Interviewer: The target is a bacterial acylphosphatase: MAADRAATHLILHGRVQGVFYRDWTVETARGLGLTGWVRNLPNGTVEAQLEGDEGAVAQMIEEMRDGPPRASVDRIERRDTEPQGFDSFARR

The starting nanobody, numbered sequentially along its chain, is: DVQLQESGGGLVQAGGSLRLSCAASGSLGGFPSPGWWRQAPGKEREFVARIKRSTPGRLADSVKGRFTISIDSAENTLALQMNRLKPEDTAVYYCFAFNGKPYWGQGTQVTVSS

Predicted complex (target, then binder):
């Protein structure tokens, strides 16, 4: 468990802006005990950094494939990163 | 803290069926998206299925049409019905749930012989 800390950077494509995706992401990530952040990018995508338990990060990514009811996620780009040590999960 | 315990794993020939159960010490109704993951030797943990209260469950593409996920509220258990099993389904299967923090079971071994 202690050796299972993970950090992952994501870019989400699809109908992901204007559908409450960021607020949904914050609520869901906090429910999984994750830290990091989520933000909209000017090109219409959503960017996120997830940090925490390896299993919880994996689960969050699967939740993000659904997103909130009005979202439609076409593709998720994933890149594992070094943890930055965030102490909360918030919108940026 | 919620305890999750899987059961129902075992050895089965290809084409066969198994039903996994996950018993929870707390109400499963308090979790938005309980489900199953699996891990084969030498591979990363792989999503299998999850079920949400207000929508149909989601299944990984590799198991659609063969696996079904359900919740038995009376028994407070999460179930995974696995039909037409293939050797590629061989793995340790883990129950998971989250509500403020993640909870994982200890896993149950499923082995599918050719």
């Amino acid at each position: 468990m202690a050796a299972d800390r993970a950090a992952t950077h994501l870019i989400l494509h699809g109908r992901v802006q204007g559908v409450f995706y960021r607020d949904w992401t914050v609520e869901t990530a906090r429910g999984l005990g994750l830290t990091g952040w989520v933000r909209n990018l000017p090109n219409g995508t959503v960017e996120a950094q997830l940090e925490g338990d390896e299993g919880a990060v994996a689960q969050m990514i699967e939740e993000m494939r659904d997103g909130p009811p009005r979202a439609s996620v076409d593709r998720i780009e994933r890149r594992d990163t070094e943890p930055q040590g965030f102490d909360s999960f918030a919108r940026r | 803290d919620v305890q999750l315990q899987e059961s129902g794993g075992g050895l089965v020939q290809a084409g066969g069926s198994l039903r996994l159960s996950c018993a929870a010490s707390g109400s499963l109704g308090g979790f938005p998206s309980p489900g199953w993951w699996r891990q084969a030797p030498g591979k990363e943990r792989e999503f299998v299925a999850r079920i949400k209260r207000s929508t149909p469950g989601r299944l990984a593409d590799s198991v659609k049409g063969r696996f079904t996920i359900s919740i038995d509220s009376a028994e407070n258990t999460l179930a995974l019905q696995m039909n037409r099993l293939k050797p590629e389904d061989t793995a340790v299967y883990y129950c998971f749930a989250f509500n403020g923090k993640p909870y994982w079971g200890q896993g149950t071994q499923v082995t599918v012989s050719s």

Designer: The structures are computed, so every effect on binding is a prediction, not a measurement.

Interviewer: What happens with phenylalanine in place of Pro32, in the binder's CDR1?

Designer: The proline has no steady target contact. This design ranks far worse, and the model cannot place it reliably, so no contacts explain why. The starting sequence remains the parent.

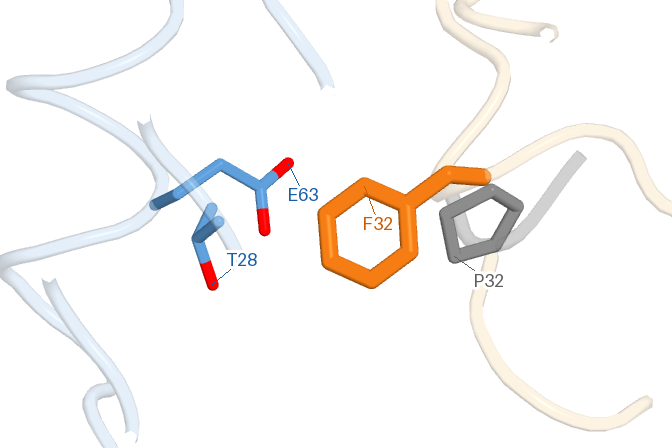
Phenylalanine (orange) in place of Pro32 (gray), laid onto the parent's pose, with target Thr28 and Glu63 (blue). Each close-up shows one of several predicted models, with close polar atoms joined by dashes; the description keeps to bonds found in a majority of the models.

Interviewer: And methionine in place of Arg58 in CDR2, with serine in place of Asn99 in CDR3?

Designer: Arg58 forms a salt bridge with target Asp66, while Asn99 grazes target Gly31. Predicted binding is much weaker, with no dependable pose. Losing the charge pair may matter, but the mutations are not separated. Neither is kept.

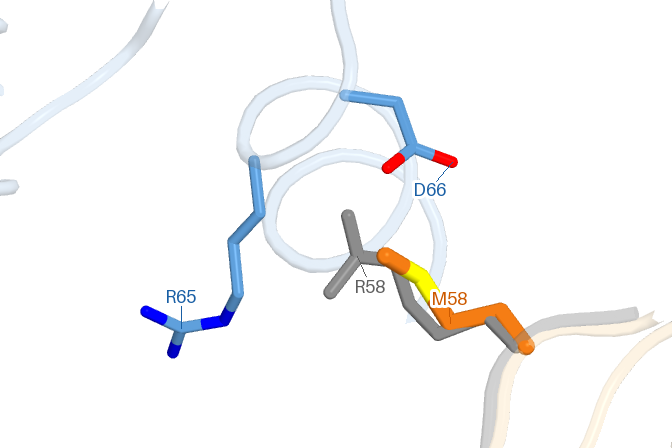
Methionine in place of Arg58, laid onto the parent's pose, with target Arg65 and Asp66.

Interviewer: Suppose phenylalanine in place of Pro32 comes with methionine in place of Ser33?

Designer: Pro32 makes no lasting contact, and Ser33 hydrogen-bonds to target Glu63. The pair ranks better and becomes the parent. Phe32 rests against target Gly31 and Leu32, and Met33 against target Gln59 and Glu63. Since phenylalanine alone fares badly, methionine seems to make the difference, perhaps by seating the loop across both target helices. It is not tested alone.

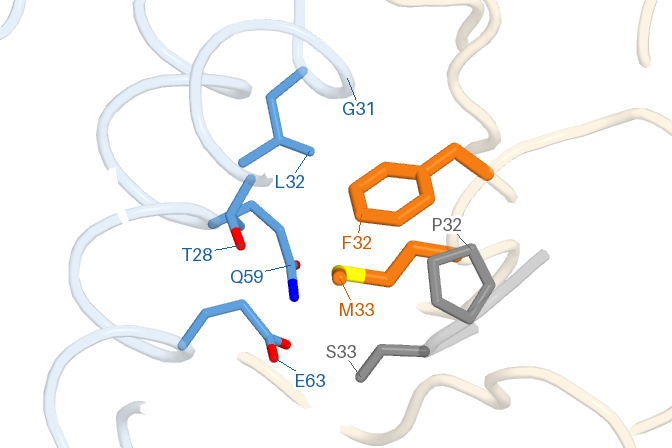
Phenylalanine and methionine in place of Pro32 and Ser33, with target Thr28, Gly31, Leu32, Gln59 and Glu63.

Interviewer: What about glycine in place of Arg50 in CDR2, and leucine in place of Phe96 in CDR3?

Designer: Arg50 makes a salt bridge with target Glu63, and Phe96 leans on target Gln59. The design falls far behind in the prediction and is dropped. Its placement is uncertain, but removing the charge or the aromatic ring could be responsible.

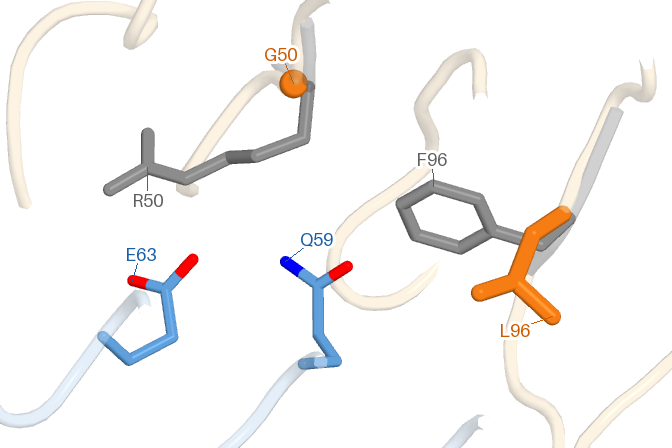
Glycine and leucine in place of Arg50 and Phe96, with target Gln59 and Glu63.

Interviewer: Within CDR3, how about glutamine in place of Phe98 and serine in place of Pro102?

Designer: Phe98 touches target Leu32, Ala56 and Gln59, and Pro102 touches target Asp53. The ranking is about the same, so the parent stays. Gln98 hydrogen-bonds to the backbone of target Leu32, and Ser102 to target Asp53. These bonds may only offset lost packing and the cost of shedding water.

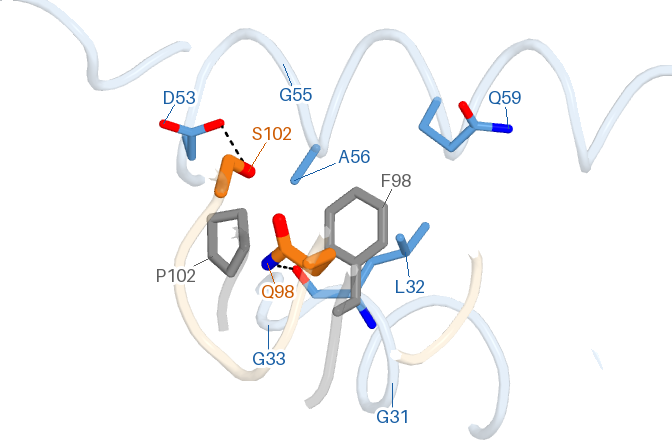
Glutamine and serine in place of Phe98 and Pro102, with target Leu32, Asp53, Ala56 and Gln59.

Interviewer: And alanine in place of Phe98, with aspartate in place of Asn99?

Designer: Phe98 has those same contacts, while Asn99 now has no steady partner. This design comes out ahead in the prediction and is the new parent. Ala98 touches only target Leu32, and Asp99 brushes target Gly31. Elsewhere, binder Phe96 reaches target Leu32, Trp37 regains packing against target Gln59, and Lys52 pairs with target Glu63. Less bulk may let the neighbors settle, though neither mutation can take sole credit.

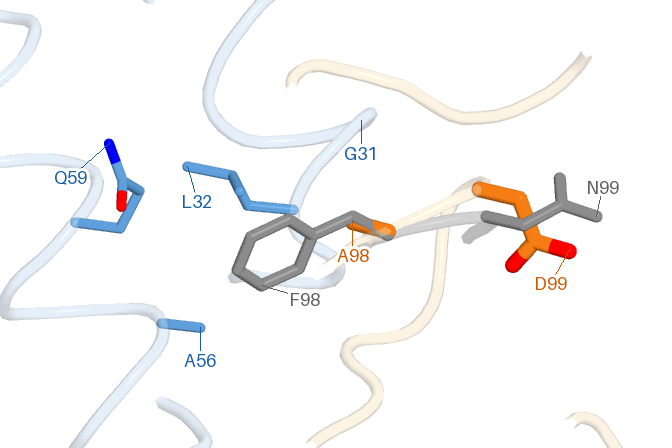
Alanine and aspartate in place of Phe98 and Asn99, with target Gly31, Leu32, Ala56 and Gln59.

Interviewer: What comes of asparagine in place of Arg58, plus tyrosine in place of Lys101 in CDR3?

Designer: Arg58 now forms salt bridges with target Glu62 and Asp66 and hydrogen-bonds to the Glu62 backbone, despite the like charge of target Arg65 nearby. Lys101 skims target Gly31 through Gly33. The combination is predicted to be very harmful and is discarded. Asn58 loses steady contact, while Tyr101 stays peripheral. Binder Arg50 and Lys52 pick up target Asp66, apparently without making up for the missing arginine.

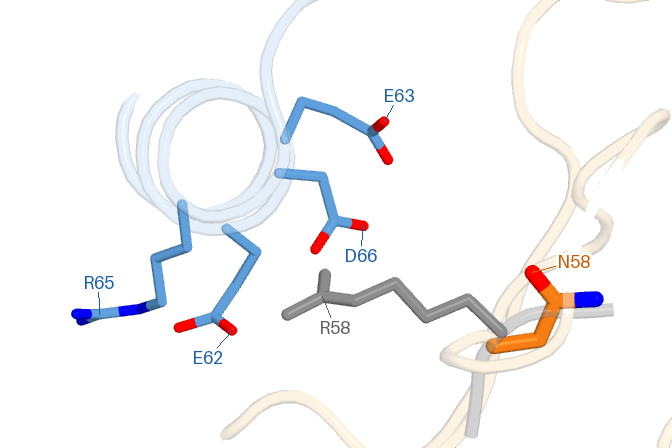
Asparagine in place of Arg58, with target Glu62, Glu63, Arg65 and Asp66.

Interviewer: How does valine in place of Pro34, in CDR1, fare?

Designer: Pro34 has no steady hold on the target. Predicted binding is much stronger, and valine is carried forward. It has no steady contact either. Binder Phe47 gains target Gln59, but Phe32 and Phe96 lose target Leu32, and Lys52 loses its salt bridge, so contacts do not explain the gain. Valine might suit the local strand geometry better and support neighboring Met33.

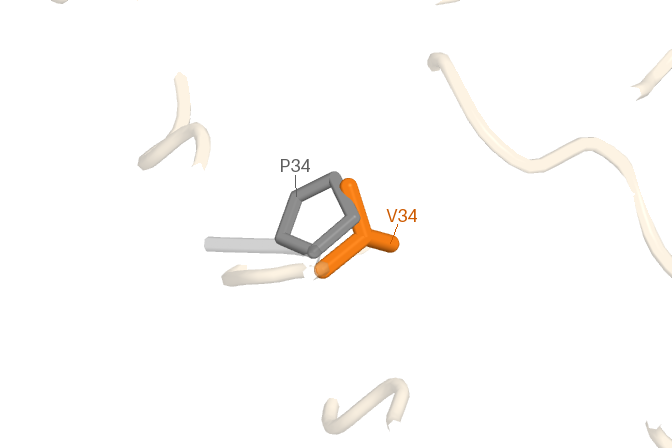
Valine in place of Pro34, with no target residue close enough to draw.

Interviewer: What about isoleucine in place of Arg50 and histidine in place of Asp99?

Designer: Arg50 pairs with target Glu63, and Asp99 just reaches target Gly31. The design ranks worse and is set aside. Ile50 lies against target Gln59, and His99 remains marginal. Binder Lys52 and Arg58 take over the pairing with target Glu63, but probably substitute imperfectly.

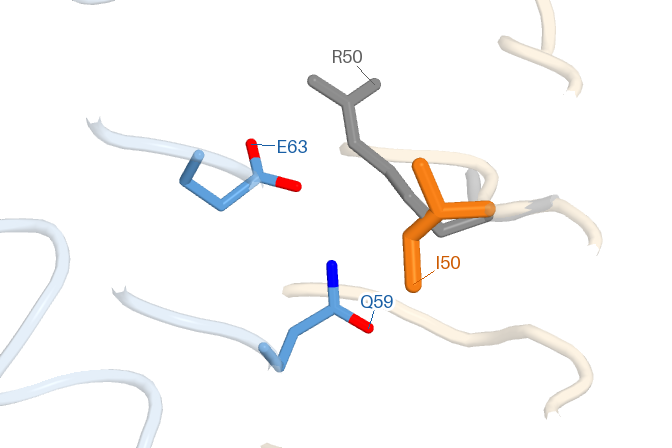
Isoleucine in place of Arg50, with target Gln59 and Glu63.

Interviewer: And arginine in place of Lys101, with threonine in place of Pro102?

Designer: Lys101 skims target Gly31 through Gly33, while Pro102 sits against target Asp53 and Ala56. The pair is predicted to be harmless but no help, and the parent stands. Arg101 stays peripheral. Thr102 keeps target Ala56 and trades the Asp53 contact for a hydrogen bond to the backbone of target Leu32, seemingly an even exchange.

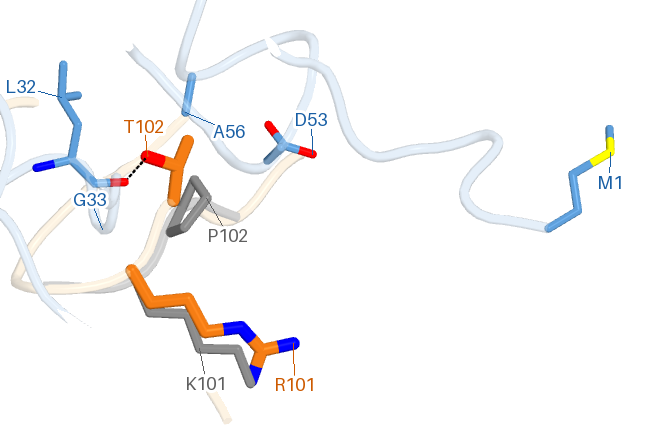
Arginine and threonine in place of Lys101 and Pro102, with target Leu32, Gly33, Asp53 and Ala56.

Interviewer: What does tyrosine in place of Ala98 do?

Designer: The alanine touches only target Leu32. Tyrosine lands far behind in the prediction, so alanine stays. The ring adds contacts with target Ala56 and Gln59, and its side chain or backbone hydrogen-bonds to the target backbone at Gly55 and Ala56. However, binder Pro102 loses target Ala56, and Trp104 loses its hydrogen bond to target Asp53. The bulk probably displaces these neighbors, so extra contacts need not mean a better fit.

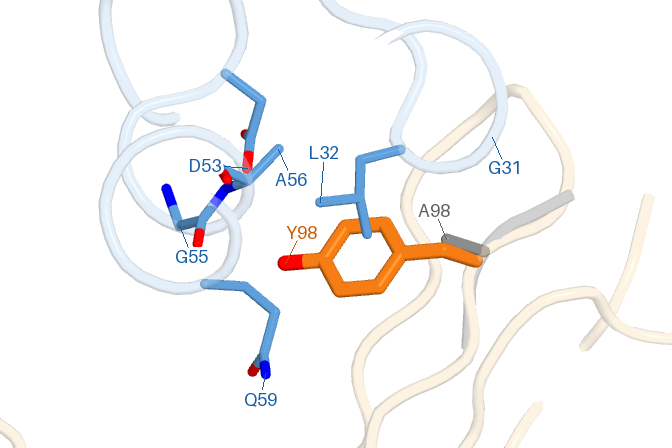
Tyrosine in place of Ala98, with target Leu32, Gly55, Ala56 and Gln59.

Interviewer: And histidine in place of Arg50, by itself?

Designer: Arg50 supplies the parent's salt bridge to target Glu63. Predicted binding is far weaker, and the mutation is rejected. His50 hydrogen-bonds to that glutamate, and binder Lys52 pairs with it. Histidine is shorter and mostly uncharged, which suggests that this position needs arginine's reach and charge.

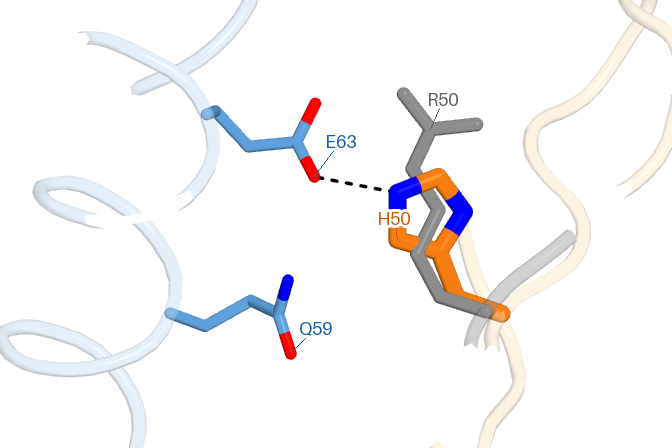
Histidine in place of Arg50, with target Gln59 and Glu63.

Interviewer: What about arginine in place of Lys101 alone?

Designer: The lysine only brushes target Gly31 through Gly33. The ranking is essentially unchanged, and lysine is retained. Arginine makes the same glancing contacts, as one might expect when charge is preserved at the rim of an interface.

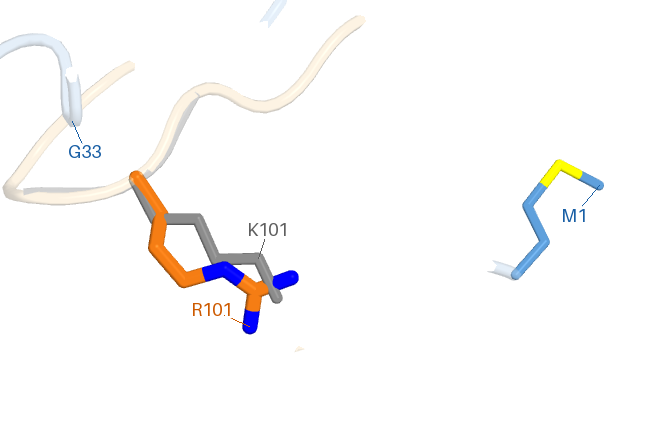
Arginine in place of Lys101, with target Met1 and Gly33.

Interviewer: How about tyrosine in place of Arg50 and methionine in place of Pro102?

Designer: Arg50 pairs with target Glu63, and Pro102 meets target Asp53 and Ala56. This design comes out behind in the prediction and is not adopted. Tyr50 touches and hydrogen-bonds to target Glu63, while Met102 extends to target Gln59, which binder Phe47 loses. The missing charge is a likely cause, though methionine's share is unknown.

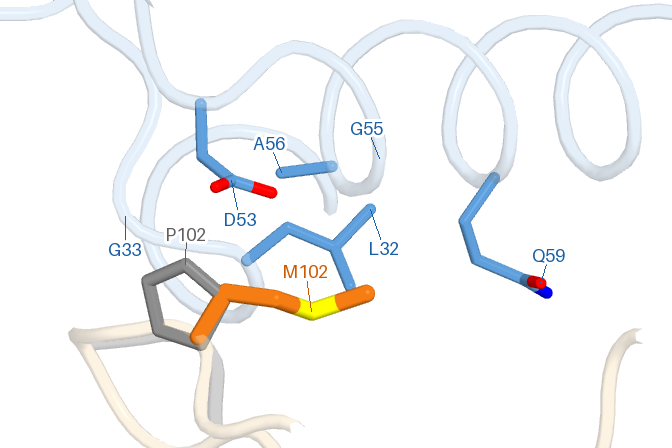
Methionine in place of Pro102, with target Asp53, Ala56 and Gln59.

Interviewer: And tyrosine in place of Met33?

Designer: Met33 nestles against target Leu32, Gln59 and Glu63. The design ranks much worse, so methionine remains. Tyr33 keeps those partners, adds target Thr28 and hydrogen-bonds to Glu63. The contacts do not explain the drop, although a rigid ring may fit between the helices less comfortably than a flexible chain.

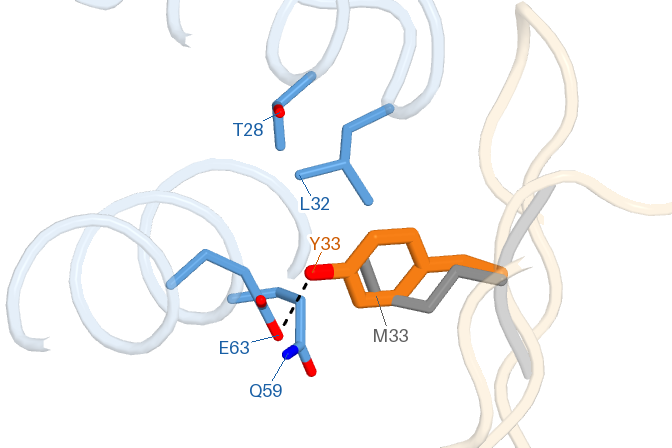
Tyrosine in place of Met33, with target Thr28, Leu32, Gln59 and Glu63.

Interviewer: What happens with tyrosine in place of both Arg50 and Arg58?

Designer: Arg50 pairs with target Glu63, and Arg58 with target Glu62 and Asp66. The change is predicted to be very harmful and is not kept. Tyr50 touches target Gln59 and hydrogen-bonds to Glu63, but Tyr58 scarcely reaches target Asp66. Neutral rings probably leave this acidic patch poorly matched, even with binder Lys52 stepping in.

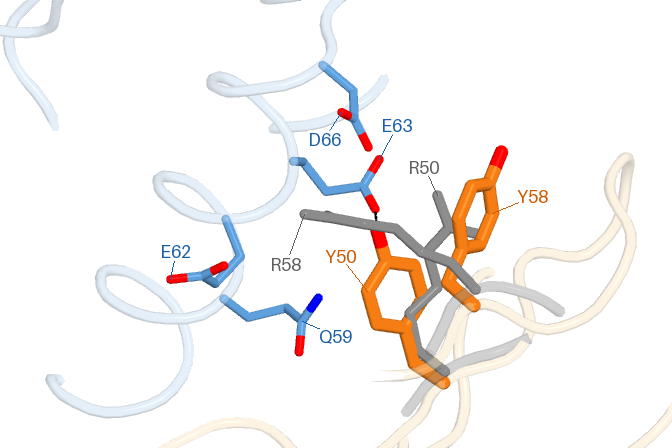
Tyrosine in place of Arg50 and Arg58, with target Gln59, Glu62, Glu63 and Asp66.

Interviewer: Which design is best overall?

Designer: The one carrying Phe32, Met33, Val34, Ala98 and Asp99. It ranks far better than the start, and its modeled interface is confident: DVQLQESGGGLVQAGGSLRLSCAASGSLGGFFMVGWWRQAPGKEREFVARIKRSTPGRLADSVKGRFTISIDSAENTLALQMNRLKPEDTAVYYCFAADGKPYWGQGTQVTVSS

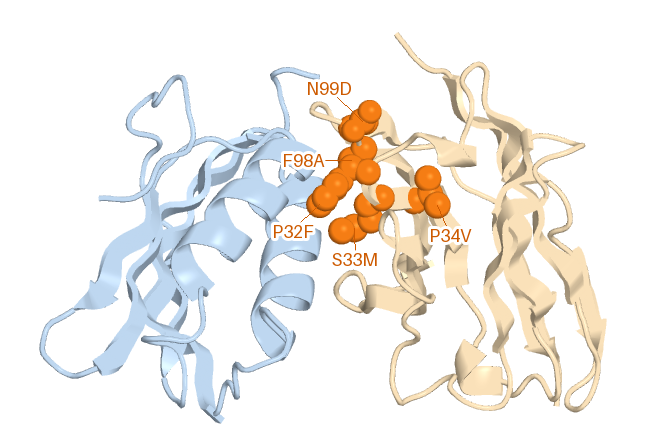
The final complex, with the target pale blue, the binder pale orange and side chains that differ from the start as orange spheres.

Interviewer: So what does this target want from a binder?

Designer: The predictions favor long, positive side chains facing its acidic helix: binder Arg50 for target Glu63, and Arg58 for target Glu62 and Asp66. Every design replacing either falls behind, though only position 50 is changed alone.

Beside that patch, they favor flexible, nonpolar Met33 against target Leu32, Gln59 and Glu63, accompanied by Phe32 and supported by Val34. Binder Trp37, Phe47 and Phe96 surround target Gln59, Trp104 meets target Asp53 and Gly55, and Gly100 makes a backbone hydrogen bond with target Gly31, although none of these is probed individually. Small alanine appears to suit binder position 98, while 101 tolerates arginine and 102 seems to accept small polar residues.

The predictions argue against neutralizing the binder's CDR2 arginines at 50 and 58, keeping proline at 34, introducing Phe32 without Met33, and putting tyrosine at 33 or 98 for the sake of extra contacts.